Researcher: The surface this nanobody covers on its target, large ribosomal subunit protein uL24, is mostly strands, along with a few loop residues.

The target sequence is: MRLKKNDNVLVIAGKDKGKTGKVRYAFPRTDRVLVEGVNMIKRHSRARGQAKQAGIIEREAPLHVSNLMLLCSKCNKPARIGSRELADGKSVRYCKSCNEVID

The starting binder is: QVQLVESGGGLVQPGGSLRLSCAASGFNIGDYYMNWVRQPPGKGLEWVSGIFVSTNFKTYADSVEGRFTIIRDNDKKMVYLQMTSLKTEDTAVYYCARYDIRRPSNKYDHEGQGTQVTVSS

The predicted pose of the binder on its target:
């Protein structure tokens, strides 16, 4: 999985198509991420203590990375992510559209 | 000063066509994700279409895909929405909105005043 926490992404498929957001958390084993403000689900909350109100709370649910593209901050467009090895053997991510390192 | 001004709305019969315009000033539209959003009567905002102006990468809501076309003219600083096969459910105020992909966010940073589209017999 090539998406990481803090990447900016575009939703390219599904009910949230066209929305953008920042990756809050990545789940590498299942190729899913939480994206701020995307794939919202409603949950009932119960009133707890005197200061809280009962009601419906919206939360992000995990979204499969196949629905997403990176928004590259260097070329200002959606792009696919590649990997390459630096001279010291270290692996980095790069934008396949502009070939800039994104790590 | 960043400014977005929509125009081209009006009254049209079902099956008809309209072309909306978004005039942009104070910035280079080529650096942005430019969007059309709409607000049907008594409802919240609904995303319609967007374009990454530098790459001409276009996005459409499923409800309008095949009927609407988003168009850029970077030299004139214009974004258009060509609407065809209009339906009564397309009735809404249409807004042009800008998103800066260099600042990760789920909010548009600028919106226009809107233009009314009414689809009615």

How should I read the comparisons?

Modeller: All structures are computed, and every statement about binding is a prediction from the modelled interface, not a measurement. Each step edits the best design so far, the incumbent, and is compared with it. Numbering is sequential along each chain, with no antibody scheme.

Researcher: The first step is F57V+P104W. Binder F57 rests on target P78, and binder P104 on target N8 and K22. What happens?

Modeller: Predicted binding is far weaker, and no reliable pose emerges. Shrinking one contact residue or enlarging the other could spoil the fit, but their effects cannot be separated here.

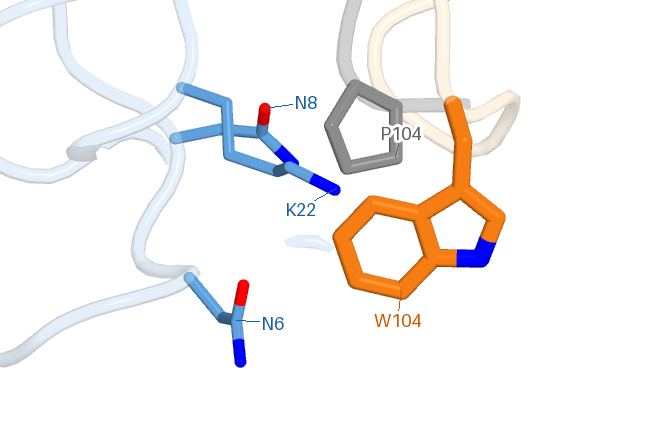
P104W near target N6, N8 and K22, with the old side chain gray, the new one orange and target residues blue. The close-ups each come from a single predicted structure, whose polar contacts are dashed; only those that persist from model to model count as bonds in the text.

Researcher: What about S54Q? The serine only grazes target C75 and N76.

Modeller: Predicted affinity is essentially unchanged, so the incumbent stays. Glutamine skims the same two residues, apparently gaining nothing from its length.

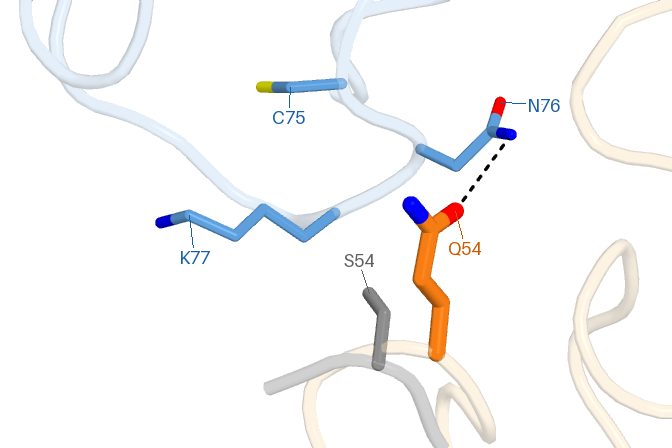
S54Q beside target C75, N76 and K77.

Researcher: And P104I, replacing the proline that lies against target N8 and K22?

Modeller: It is predicted to destabilize the complex. Isoleucine keeps only the K22 contact. Binder N106 gains a hydrogen bond to the target E36 backbone, but binder S105 loses its backbone bond to target T20. Proline's ring may hold this loop in a suitable shape.

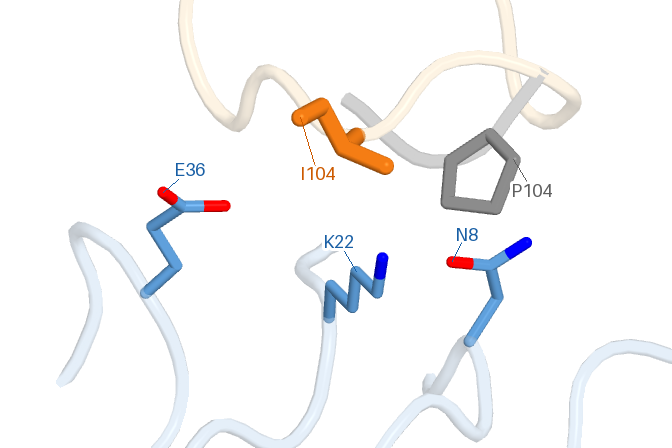
P104I with target N8, K22 and E36.

Researcher: In F52W+S105Y, the phenylalanine sits on target L10, L71 and P78, while the serine's backbone bonds to target T20. How does the pair fare?

Modeller: Predicted affinity falls sharply, and the binder cannot be placed with confidence. Tryptophan may be too large for that hydrophobic patch, though either edit could be responsible.

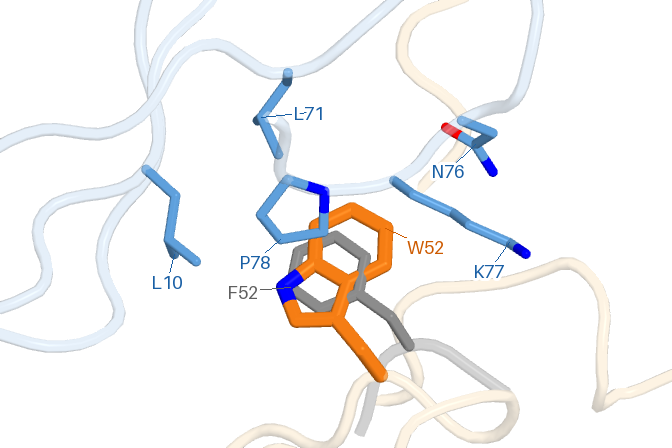
F52W among target L10, L71, N76, K77 and P78.

Researcher: What does S105Y do alone, at the residue bonded to target T20?

Modeller: It is predicted to diminish binding. Tyrosine makes no lasting contact, and the missing backbone bond is a plausible cause. The loss is smaller than for the pair, suggesting that F52W adds harm of its own.

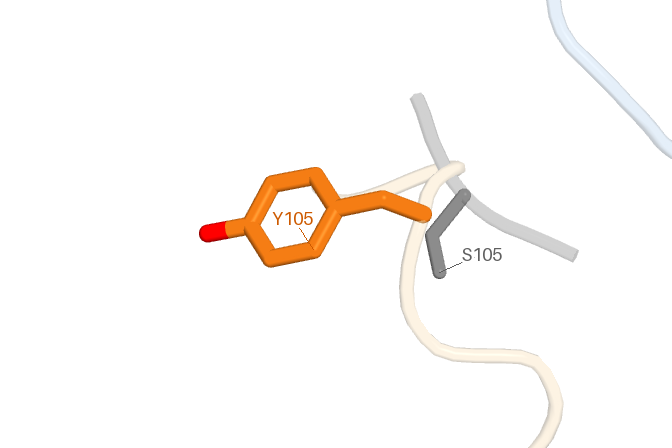
S105Y, with no target residue near enough to draw.

Researcher: Binder I101 touches target L71 and N76, and its backbone bonds to target N8. What follows from I101P?

Modeller: Predicted binding is weaker. Proline retains the backbone bond but gives up both packing contacts, probably because its ring lacks isoleucine's reach.

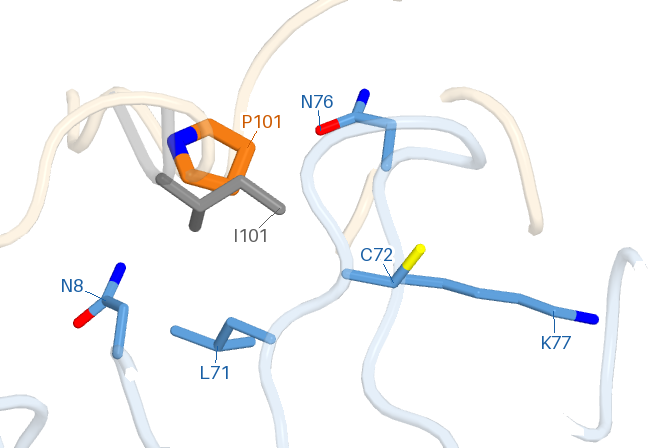
I101P near target N8, L71 and N76.

Researcher: Binder Y99 hydrogen-bonds to target N8 and T20 and also leans on T20. How does Y99T compare?

Modeller: It is predicted to stabilize the complex and becomes the incumbent. Threonine hardly reaches T20, but binder P104 now meets target T20 and G21, and binder F52 meets target K77. Binder E65 loses its salt bridge to target K17, and binder I101 its contact with target L71. Removing the bulky ring may let neighbouring residues settle closer, outweighing those losses.

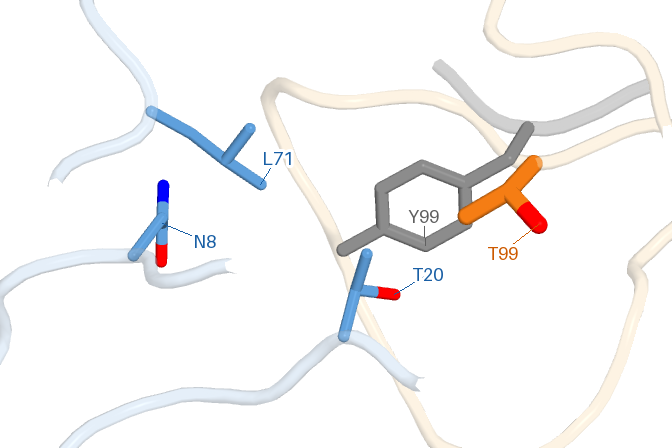
Y99T with target N8, T20 and L71.

Researcher: Binder F52 now contacts target L10, L71, K77 and P78. What about F52S?

Modeller: The edit is predicted to diminish binding greatly, leaving no dependable pose. A small polar serine presumably cannot cover the leucines and proline as an aromatic ring does.

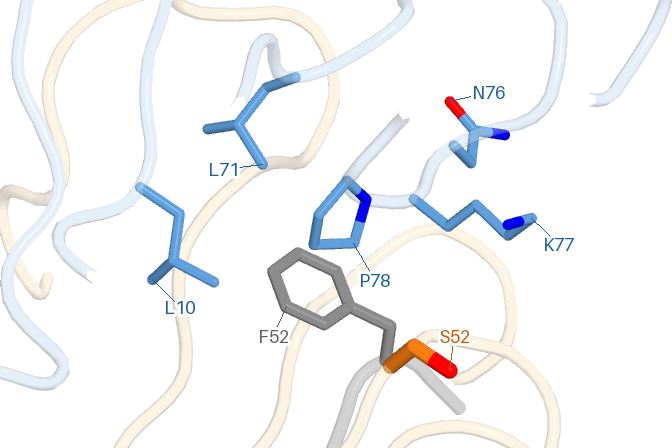
F52S laid onto the earlier design's pose, near target L10, L71, K77 and P78.

Researcher: Take T59V+N106S. The threonine brushes target L10, while the asparagine lies against target G37 and bonds to its backbone.

Modeller: Predicted affinity rises, so both edits join Y99T in the incumbent. Valine still only brushes L10. Serine keeps the G37 contacts and adds a backbone-to-backbone hydrogen bond with target T20. Binder Y33 gains packing against target G18 and binder P104 against target L71, while binder F52 leaves target K77. The added bond to a target strand could explain the gain, but neither edit is tested alone.

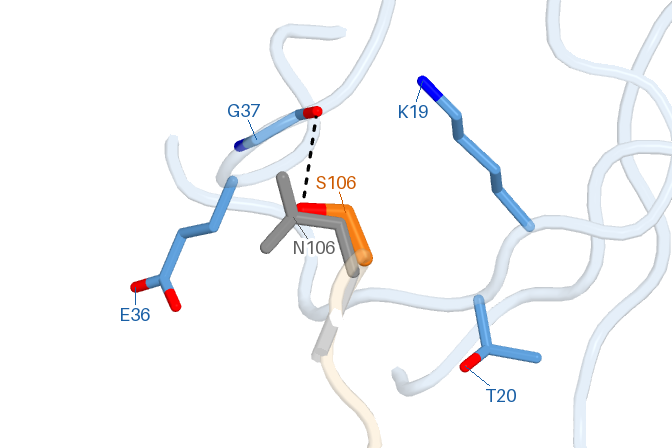
N106S beside target K19, T20, E36 and G37.

Researcher: Binder R102 now makes only glancing contact with target N8 and N76. Does R102Q change anything?

Modeller: Predicted binding stays about level, and the edit is not kept. Glutamine rests on target S73 and hydrogen-bonds to its backbone and to target N76. Those bonds may merely replace ones made with water.

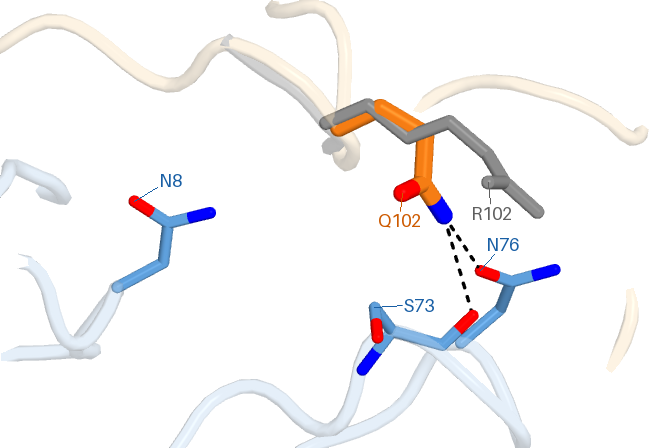
R102Q with target N8, S73 and N76.

Researcher: What about Y33I+S54A? The tyrosine covers target L10, G18 and T20 and bonds to the G18 backbone, while the serine just skims target N76.

Modeller: The pair is predicted to destabilize the complex severely. Isoleucine only grazes T20, and alanine remains marginal at N76. New packing of binder F52 on target K77 and binder T99 on target T20 does not compensate. Losing the tyrosine's contacts seems the likelier cause, although that edit is not isolated.

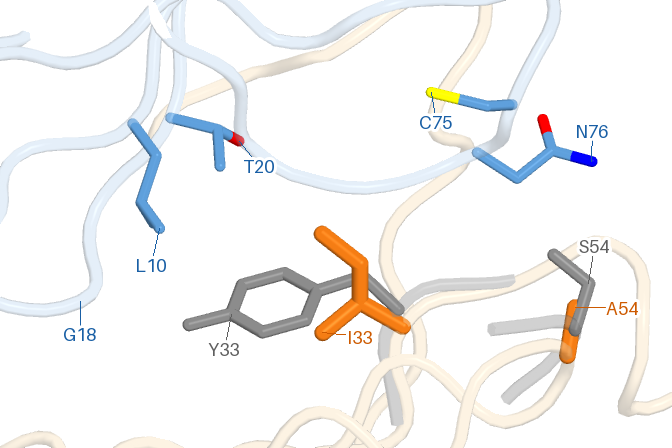
Y33I+S54A near target L10, G18, T20, C75 and N76.

Researcher: In T55W+P104Q, the threonine touches target K77, and the proline spans target N8, T20, G21 and L71. What is the result?

Modeller: There is little change in predicted affinity, and the incumbent stands. Tryptophan lies against target C75 and K77 and bonds to the C75 backbone. Glutamine bonds to the target N6 backbone and touches target N8 and K22. Binder F57 reaches target M69 and the binder I101 backbone bonds to N8, while binder S106 loses its bond to target G37. Gains and losses may cancel.

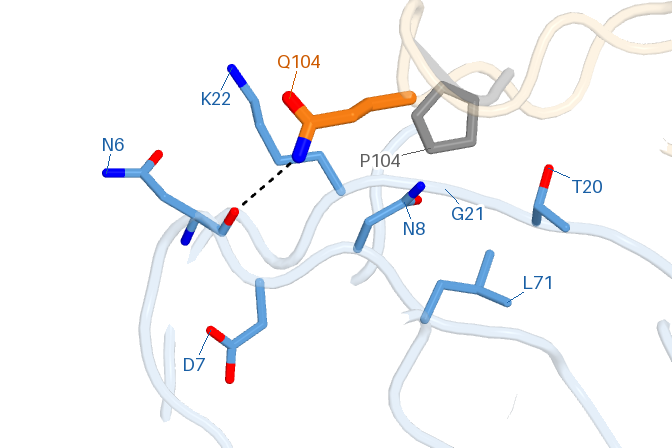
P104Q among target N6, N8, T20, G21, K22 and L71.

Researcher: F52Y adds a hydroxyl to the ring on target L10, L71 and P78. How does that go?

Modeller: Predicted binding is much weaker. Tyrosine touches the same three residues, so the contacts do not explain it. One possibility is that this hydrophobic patch accommodates neither extra bulk nor a polar group.

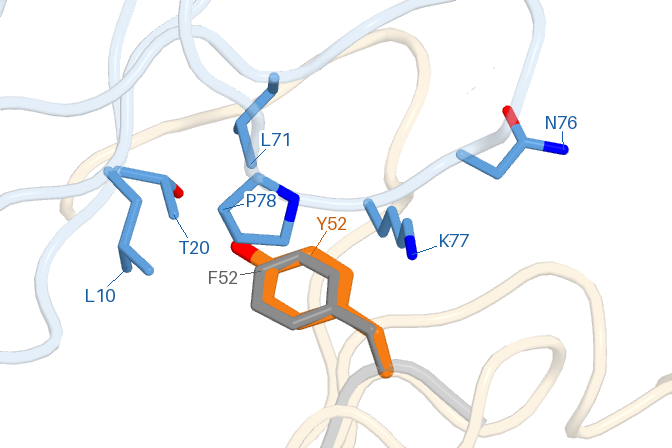
F52Y with target L10, L71 and P78.

Researcher: And P104Q by itself, replacing the proline on target N8, T20, G21 and L71?

Modeller: Predicted affinity falls. Glutamine again bonds to the target N6 backbone and meets target N8 and K22, and binder I101 gains its backbone bond to N8. Proline's broader packing and rigidity seem to be worth more. The comparison also suggests that T55W offsets this loss in the earlier pair.

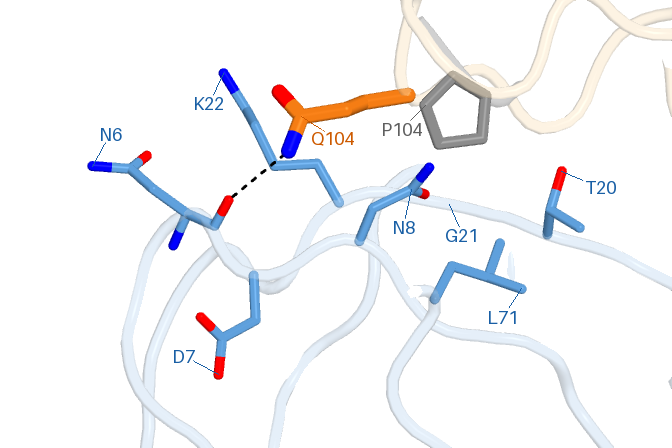
P104Q near target N6, N8, T20, G21, K22 and L71.

Researcher: Binder S105 still bonds through its backbone to target T20. What does S105P do?

Modeller: It is predicted to destabilize the complex. The new proline has no persistent contact, binder P104 trades target T20 and L71 for K22, and binder S106 loses its bond to target G37. As with tyrosine, replacing this serine seems to disturb the backbone's placement against the strand.

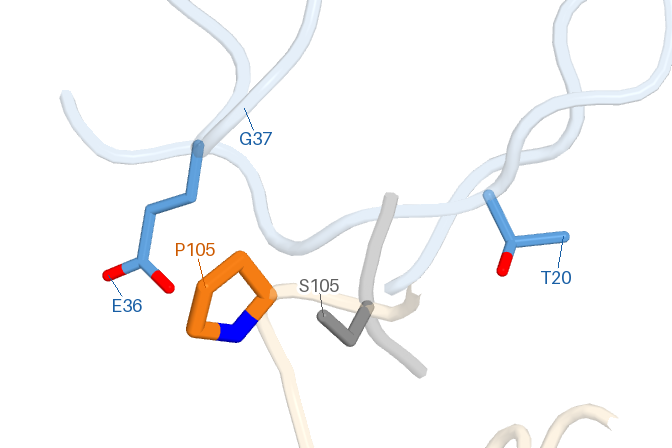
S105P beside target T20, E36 and G37.

Researcher: Consider Y33F+R102T. The tyrosine lies across target L10, G18 and T20, bonding to the G18 backbone, and the arginine scarcely meets target N8 and N76.

Modeller: Together they are predicted to diminish binding. Phenylalanine keeps L10 and T20 but loses both G18 interactions, threonine only brushes N8, and binder P104 slips off target L71. The missing hydroxyl is a reasonable suspect, though R102T may contribute.

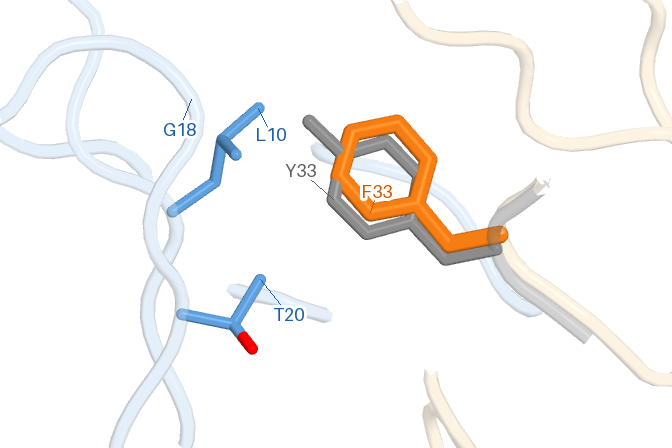
Y33F with target L10, G18 and T20.

Researcher: Which design comes out best overall?

Modeller: The one carrying T59V+Y99T+N106S. Its predicted binding is far stronger than the starting binder's, and its interface is modelled with confidence.

Its sequence is: QVQLVESGGGLVQPGGSLRLSCAASGFNIGDYYMNWVRQPPGKGLEWVSGIFVSTNFKVYADSVEGRFTIIRDNDKKMVYLQMTSLKTEDTAVYYCARTDIRRPSSKYDHEGQGTQVTVSS

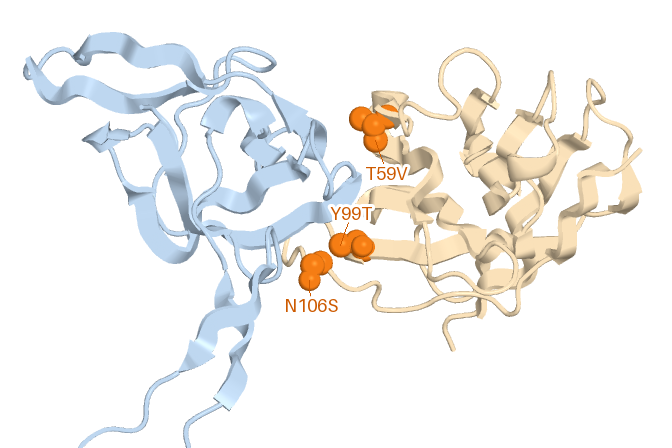
The whole final complex, with the target pale blue, the binder pale orange and side chains that differ from the start as orange spheres.

Researcher: So what does this target want from a binder?

Modeller: The predictions favor two aromatic anchors on the binder: phenylalanine at 52, on target L10, L71 and P78, and probably tyrosine at 33, which bonds to the target G18 backbone. They also favor a binder loop lying close along the target strand around T20, with a small threonine at 99, isoleucine at 101 and proline at 104 for packing, and serines at 105 and 106 for backbone hydrogen bonds. Support for binder S106 comes only together with V59.

Around this core, binder W47, Y60 and D62 engage target K17, though no step tests them, and binder T55 and F57 rest on target K77. Binder positions 54 and 102 accept glutamine without predicted benefit. The changes to avoid are a different size or polarity at 52, removal of the ring or hydroxyl at 33, proline at 101, and replacement of P104 or S105, even when the edit brings a new hydrogen bond.